# Pairing charges and covering grease on a GFA family protein

This site on a GFA family protein from Pseudomonadota posed a mixed chemical problem. Aromatic rings and prolines lay alongside acidic side chains and exposed backbone, so a partner had to cover greasy surface without stranding polar groups. The candidate was a 65-residue minibinder that met the site with its second helix, third helix and tail.

Target sequence: MKIEGKCACGEVQFELSEKPVMLGTCHCSRCRKAGASALAFVKGDTVSITAGREFVTTWKAVEPYKYDRFFCSRCGTSLGDLGGEHGTIPINAHCLDNDVPMEHAFHEFVSEKPSWLIIGDDAAQYPKHPPMPGNEP

Starting binder: QKEIDEFLKSLPPEYRKFLEEFKKHFFRRKRRRKPNPTKKDKKENEKLLLEIFKTLLEMMKRGPQ

Predicted starting complex, target first:
């Protein structure tokens, strides 16, 4: 089971040895501006960069965000957290070149969704990031 | 569906409550798409839900994108 992905110009290429666990959509302004709202959640140890690692550029996270952004320096394509070693990582689903069926699990930060965008599926919707223990005001 | 129940019981109450509501929604969506699931369908859905739970828990603990 091999799934291939690449940036728009083709310089950065990667493979997944297993299909993603799920798809999630983040409507926050950072994800929307980066062009990375559609996130495929994959097990990090199933991801291999197979070409163009030298073109992968990092934009460091700034609070409150917890994920660095990785993008192609040649074409600007957002790649997602391809450099992460965490258990399951979000990657840009639009980079996948195979048509992979995925359960669309959620929409988050719907409170930041532009009014011109209509959600047409029945995935769960959360106004912001789902609650974490101990983060109550 | 014993694995899902055990996973949920292992969680702090706030995570468990969130994932219980997610589970209700998940199966409502599945029933809407296929009203008469086979035994194979039910097993596949339960396996998928458990993997989604693990991923959602990681995401919730880690913080926003």
């Amino acid at each position: 089971m091999k799934i291939e992905g690449k940036c728009a110009c083709g310089e950065v290429q990667f493979e997944l040895s297993e299909k993603p666990v799920m798809l999630g959509t983040c409507h926050c302004s950072r994800c929307r501006k980066a062009g990375a709202s559609a996130l495929a959640f994959v097990k990090g140890d199933t991801v291999s960069i197979t070409a163009g690692r030298e073109f992968v550029t990092t934009w460091k996270a700034v609070e409150p965000y917890k994920y660095d952004r990785f993008f192609c320096s040649r074409c600007g394509t957002s790649l997602g957290d391809l450099g992460g070693e965490h258990g399951t990582i979000p990657i840009n689903a639009h980079c996948l070149d195979n048509d992979v069926p995925m359960e669309h699990a959620f929409h988050e930060f719907v409170s930041e969704k532009p009014s011109w965008l209509i959600i047409g599926d029945d995935a769960a919707q959360y106004p912001k990031h789902p609650p974490m223990p101990g983060n109550e005001p | 569906q014993k694995e899902i129940d055990e996973f949920l019981k292992s969680l702090p109450p706030e995570y468990r409550k969130f994932l219980e509501e997610f589970k209700k929604h998940f199966f409502r969506r599945k029933r809407r798409r296929k009203p008469n699931p086979t035994k194979k369908d039910k097993k596949e859905n339960e396996k998928l839900l458990l993997e989604i739970f693990k991923t959602l828990l990681e995401m919730m603990k880690r913080g926003p994108q």

All structures and binding effects here were computed, not measured, and may be mistaken. Each mutant was built on the incumbent, the best design so far, and substitutions always refer to the binder.

## 1. Positions 22, 51 and 55

The p.Phe22Tyr, p.Glu51Ala, p.Thr55Val mutant was predicted to bind about as well as the starting design, which stayed the incumbent. Tyr22 added a hydrogen bond to the target's Ala105 backbone, and Val55 reached target Val21, but Ala51 gave up a salt bridge to target Lys43. Gains and losses may have cancelled.

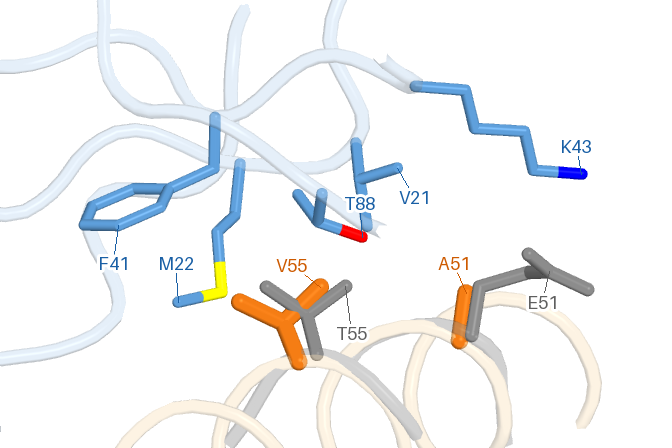
Substitutions p.Thr55Val and p.Glu51Ala near target Val21, Met22, Phe41 and Lys43, with old side chains gray, new ones orange and target residues blue. Throughout, dashed lines are the polar contacts of just the one model drawn; the text goes by what most predictions agree on, which may be fewer bonds.

## 2. Positions 51 and 59

Together, p.Glu51Tyr and p.Met59Ile were predicted to be strongly unfavorable for binding. In helix 3, Met59 had lain against the target's Phe41, Phe106, His129 and Pro130; the shorter, branched isoleucine packed only against Phe41. Tyr51 also traded the salt bridge for packing.

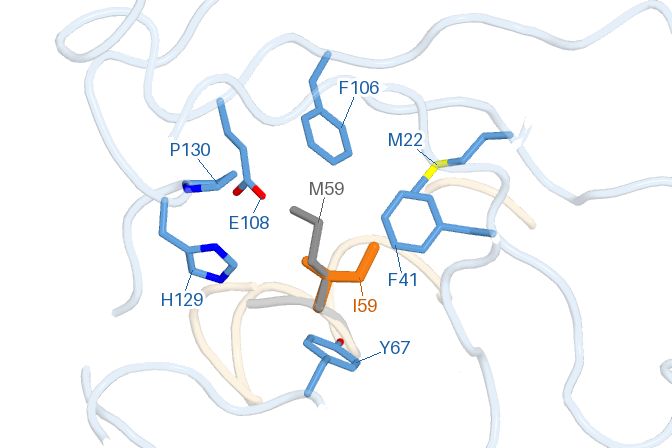
Substitution p.Met59Ile among target Phe41, Phe106, His129 and Pro130.

## 3. Positions 14, 22 and 59

Set against the incumbent, the p.Glu14Ser, p.Phe22Leu, p.Met59Phe mutant was a weaker predicted binder. Ser14 and Leu22, both smaller than their predecessors, only grazed the target. Phe59 met target Tyr67 but lost Phe106 and Pro130, perhaps because a rigid ring could not follow methionine's path.

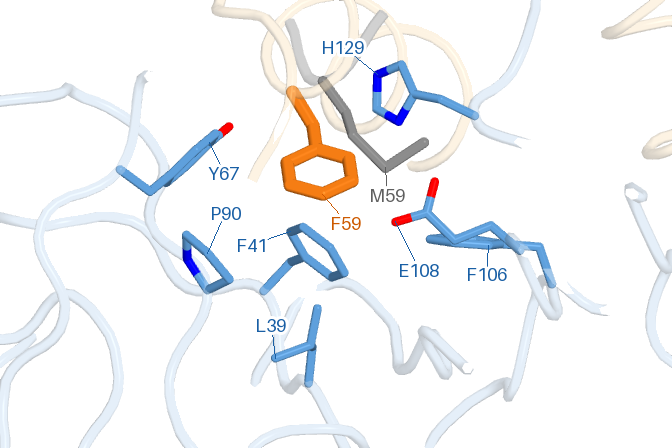
Substitution p.Met59Phe near target Phe41, Tyr67, Phe106 and His129.

## 4. Positions 18 and 61

The p.Phe18Val, p.Lys61Arg mutant was expected to bind less tightly than the incumbent. In helix 2, Phe18 had spanned the target's Tyr126, Pro130 and Pro131, whereas valine reached only Pro131. Position 61 had little contact to lose, making the missing ring the likelier cause.

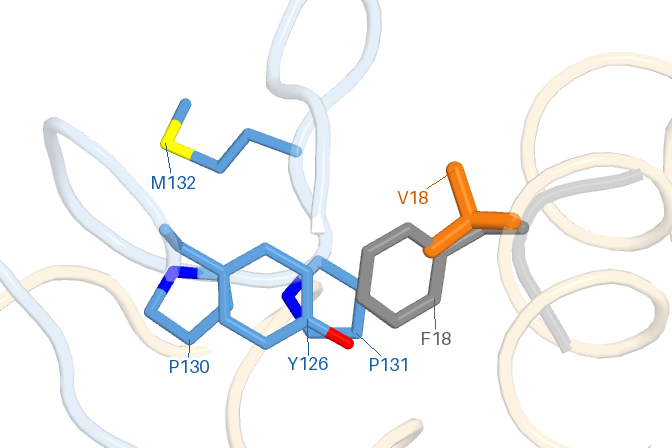
Substitution p.Phe18Val beside target Tyr126, Pro130 and Pro131.

## 5. Positions 29, 58 and 62

The binder with p.Arg29Leu, p.Glu58Ser and p.Arg62Thr fell far short of the incumbent in the predictions. It could not be placed reliably on the target, so its contacts were unknown. Leucine, however, could not have supplied Arg29's salt bridges to the target's Glu103 and Asp122.

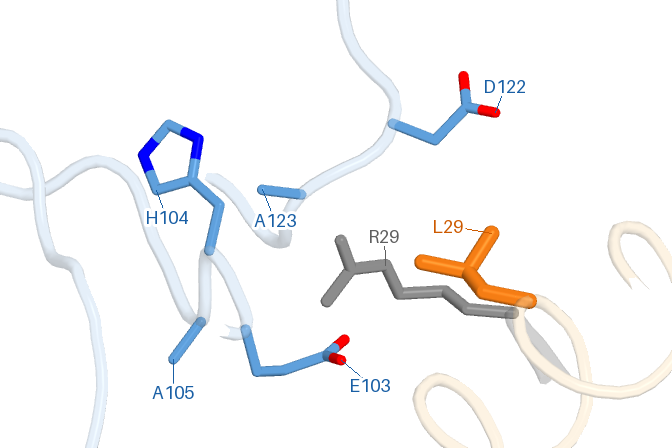
Substitution p.Arg29Leu, with target Glu103, His104 and Asp122.

## 6. Positions 29, 51 and 59

With p.Arg29Glu, p.Glu51Ala and p.Met59Leu, predicted affinity dropped sharply. Glu29 put a negative charge beside the target's Asp122, probably turning attraction into repulsion. Ala51 again lacked its salt bridge, and Leu59 no longer packed against target His129 or Pro130.

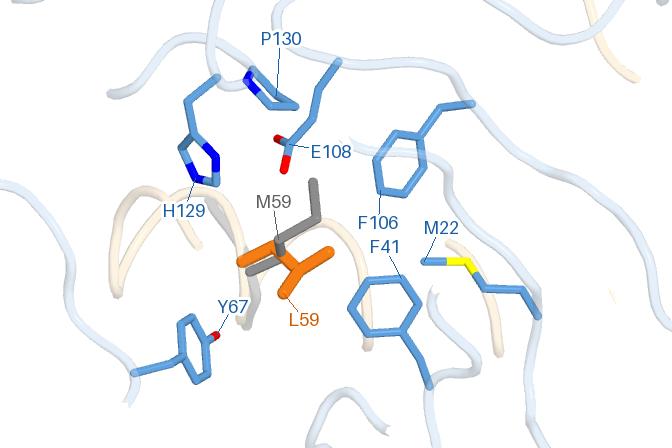
Substitution p.Met59Leu among target Phe41, Phe106, His129 and Pro130.

## 7. Positions 14, 60 and 62

The p.Glu14Arg, p.Met60Leu, p.Arg62Lys mutant was predicted to bind worse. Arg14 lost touch with target Pro133, yet Leu60 still met target Pro130, and Lys62 gained a salt bridge to target Asp81. The contacts offered no clear explanation.

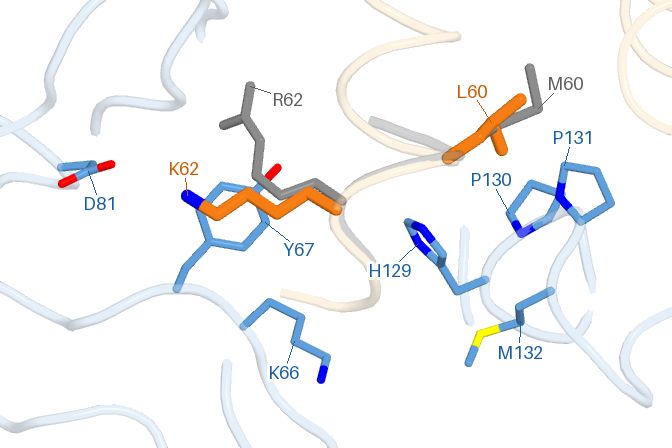
Substitutions p.Arg62Lys and p.Met60Leu near target Lys66, Tyr67, Asp81 and Pro130.

## 8. Positions 22 and 65

Together, p.Phe22Tyr and p.Gln65Ile were predicted to be favorable for binding, and both entered the new incumbent. At the tip of the tail, isoleucine kept glutamine's packing on target Cys31, Leu39 and Tyr67, let go of Cys26 and Arg30, and added Phe41 and Pro90. A hydrocarbon side chain plausibly suited this greasy hollow better than an amide. Tyr22 again bonded to the target's Ala105 backbone, so neither substitution could claim sole credit.

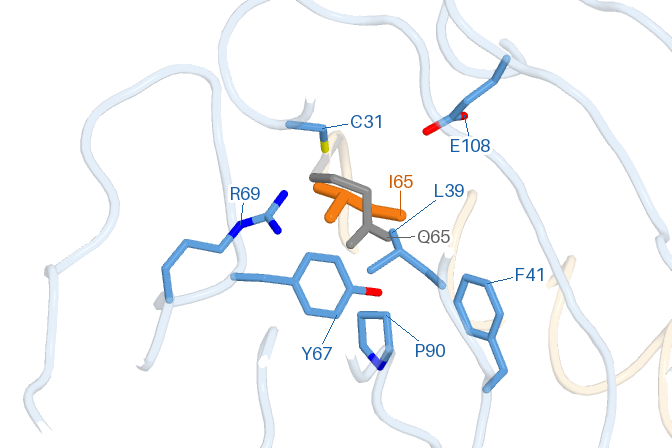
Substitution p.Gln65Ile among target Cys31, Leu39, Phe41, Tyr67 and Pro90.

## 9. Positions 24, 27 and 55

Compared with the new incumbent, the p.Lys24Pro, p.Phe27Leu, p.Thr55Val mutant was a weaker binder in the model. Val55 added target Val21, and position 27 stayed off the interface. Pro24 touched target Glu103, but proline may have distorted helix 2: the binder's His25 lost its backbone hydrogen bonds to the target, and its Lys30 lost a salt bridge.

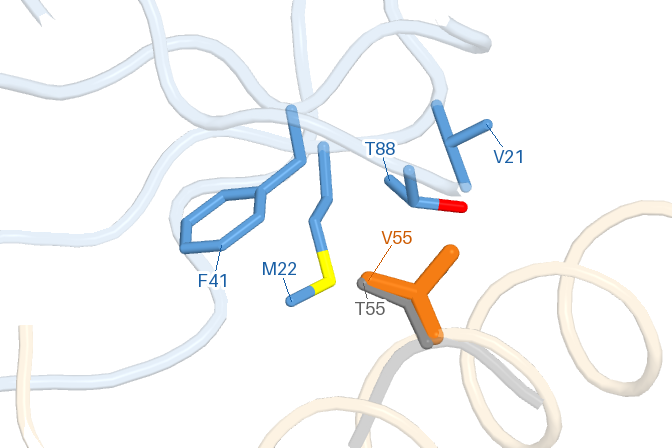
Substitution p.Thr55Val beside target Val21, Met22, Phe41 and Thr88.

## 10. Positions 53 and 55

The p.Phe53Met, p.Thr55Val mutant was expected to bind about as tightly as the incumbent and was not kept. Neither residue at 53 made lasting contact with the target. Valine, threonine's nonpolar look-alike, again reached target Val21, to no evident benefit.

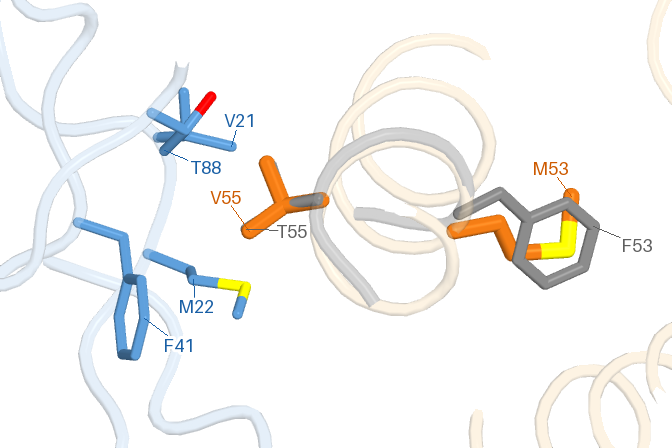
Substitution p.Thr55Val, with target Val21, Met22, Phe41 and Thr88.

## 11. Positions 22, 52 and 56

The binder with p.Tyr22Leu, p.Ile52Leu and p.Leu56Phe was predicted to underperform the incumbent badly. Leu22 lost hold of the target's Ala105 and Ala124, and Leu52 slipped off target Glu103. The bulkier Phe56 spread onto target Ala105 and Tyr126, apparently without compensating.

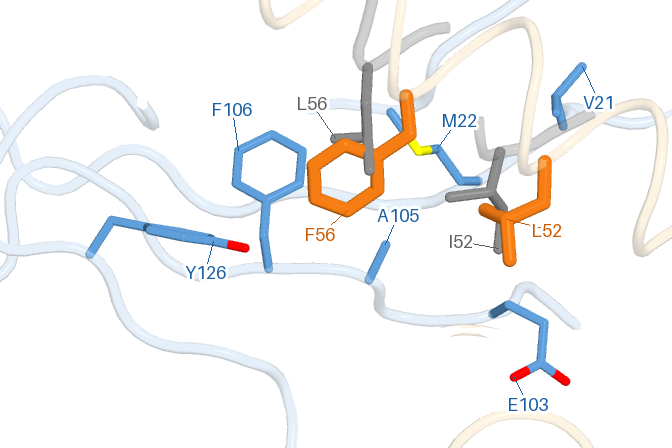
Substitutions p.Leu56Phe and p.Ile52Leu near target Met22, Ala105, Phe106 and Tyr126.

## 12. Positions 22, 56 and 58

With p.Tyr22Arg, p.Leu56Asp and p.Glu58Leu, computed affinity fell steeply. No trustworthy complex emerged. Charges had replaced side chains that covered the target's Ala105 and Phe106, and burying a charge is usually costly; Glu58's hydrogen bond to target Thr88 was also beyond leucine's side chain.

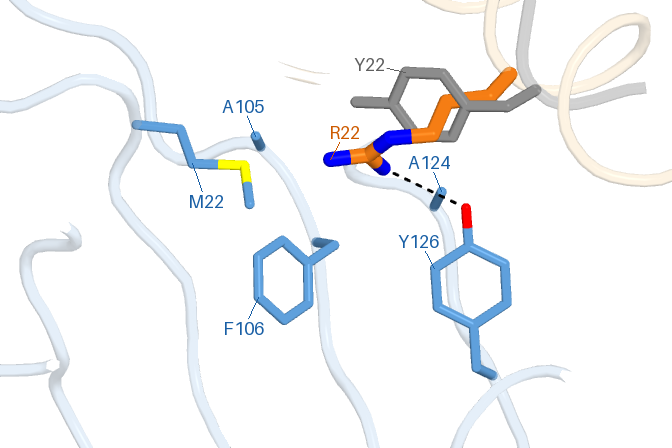
Substitution p.Tyr22Arg, with target Ala105, Phe106, Ala124 and Tyr126.

## 13. Positions 12, 27 and 55

The p.Pro12Glu, p.Phe27Leu, p.Thr55Val mutant was predicted to bind better and became the incumbent, keeping all three. Only Val55 steadily touched the target, adding Val21 as before, while the binder's Arg29 actually lost its salt bridge to target Asp122. The contacts did not explain the gain. Mutant 9 had differed only in carrying p.Lys24Pro instead of p.Pro12Glu, suggesting that where the prolines sat mattered.

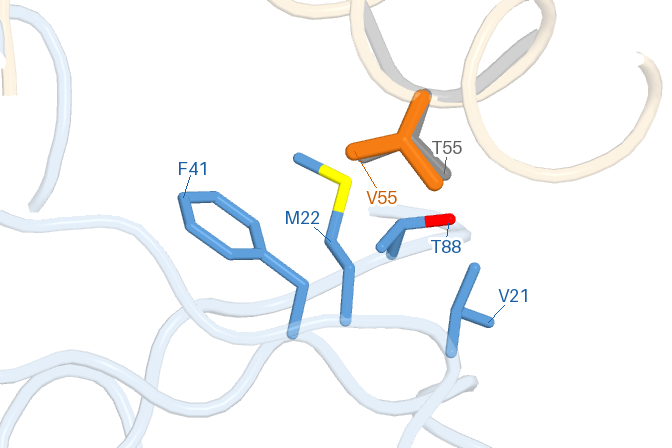
Substitution p.Thr55Val next to target Val21, Met22, Phe41 and Thr88.

## 14. Positions 17 and 41

Together, p.Lys17Glu and p.Asp41Glu were neutral for predicted binding and were left behind. Neither binder position engaged the target before or after, which probably explained why even a charge reversal was tolerated.

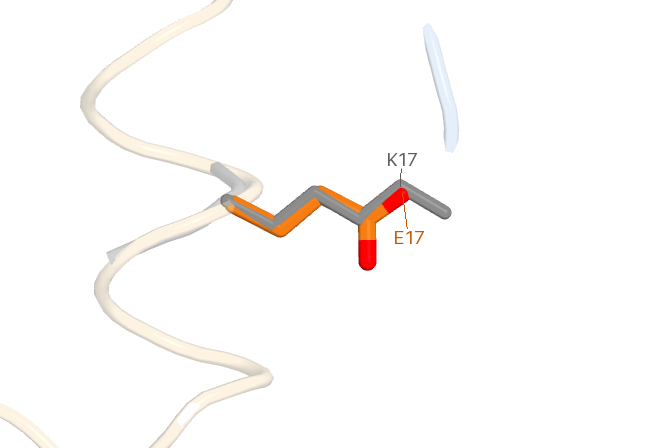
Substitution p.Lys17Glu, with no target residue near enough to draw.

## 15. Positions 22, 26 and 29

Against the incumbent, the p.Tyr22Thr, p.Phe26Val, p.Arg29Trp mutant was a far weaker predicted binder. Thr22 exchanged the hydrogen bond to target Ala105 for one to Tyr126, and Val26 still touched target Glu103. Uncharged Trp29 merely brushed the acidic patch, forfeiting arginine's salt bridge to Glu103.

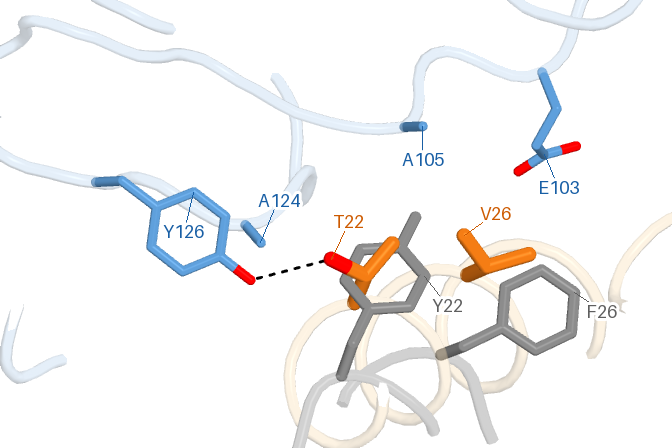
Substitutions p.Tyr22Thr and p.Phe26Val near target Glu103, Ala105 and Tyr126.

## 16. Positions 25, 62 and 65

The p.His25Phe, p.Arg62Gln, p.Ile65Thr mutant was expected to bind much less tightly. Phe25 preserved histidine's packing, but Gln62 retreated from target Lys66 and Tyr67. Thr65 formed hydrogen bonds through its backbone while abandoning target Cys31, Leu39 and Phe41, probably leaving the hollow underfilled.

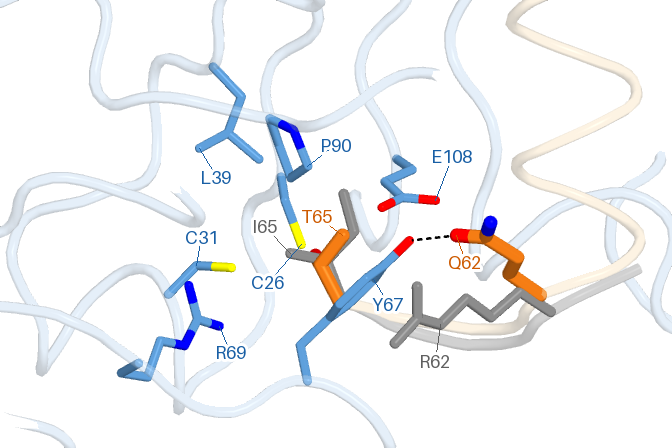
Substitutions p.Ile65Thr and p.Arg62Gln near target Cys31, Leu39, Tyr67 and Arg69.

## 17. Positions 18 and 22

The binder with p.Phe18Glu and p.Tyr22Met trailed the incumbent by a wide predicted margin. Met22 kept the packing on target Ala105 and Ala124 but not the hydrogen bond. Glu18 gained contacts, yet laid a charge against the target's Tyr126 and neighboring prolines, surfaces that likely preferred a ring.

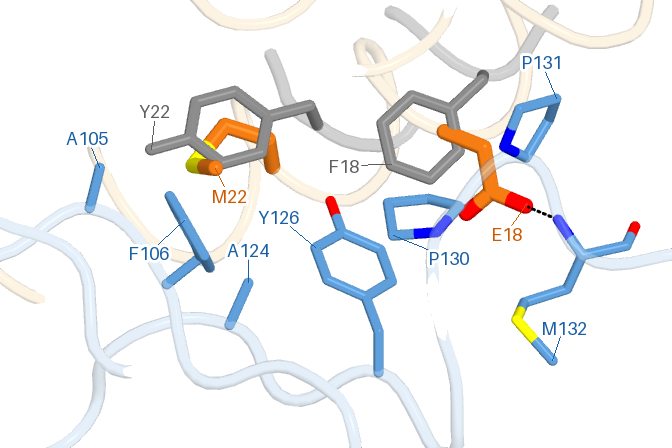
Substitutions p.Phe18Glu and p.Tyr22Met near target Ala105, Tyr126, Pro130 and Pro131.

## What this target wanted

The best design was mutant 13, predicted to bind far better than the start. It carried p.Pro12Glu, p.Phe22Tyr, p.Phe27Leu, p.Thr55Val and p.Gln65Ile.

Final binder: QKEIDEFLKSLEPEYRKFLEEYKKHFLRRKRRRKPNPTKKDKKENEKLLLEIFKVLLEMMKRGPI

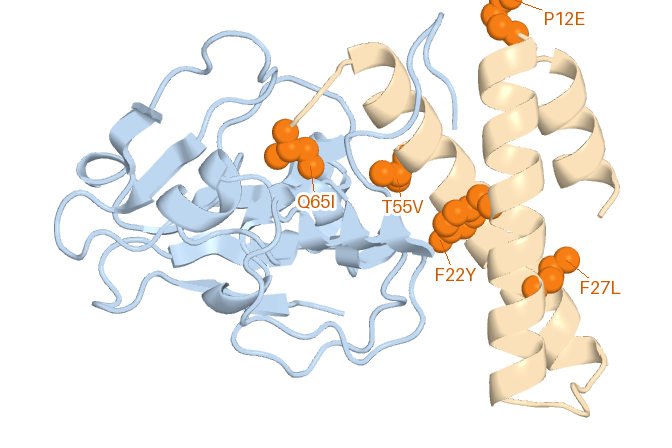
The final complex, with the target pale blue, the binder pale orange and side chains that differ from the start as orange spheres.

Substitutions always came in groups, so these preferences were inferences. In helix 2, the predictions favored aromatic rings: Phe18 over the target's Tyr126 and Pro130, and Tyr22 bonding to its Ala105 backbone. They also favored positive charge facing target Glu103 and Asp122, from Arg29 and its untested binder neighbors Lys30, Arg32 and Arg33.

In helix 3, they favored flexible Met59 between target Phe41 and Phe106, flanked by the binder's nonpolar Ile52, Val55 and Leu56, though valine showed no clear edge over threonine. Every mutant that replaced the binder's Glu58 or Arg62 fared worse. At the tail, they favored Ile65 in the hollow around target Leu39 and Phe41.

The predictions disfavored removing or reversing the charge at binder position 29, losing the rings at 18 and 22, putting charges on greasy surface, and placing proline inside helix 2.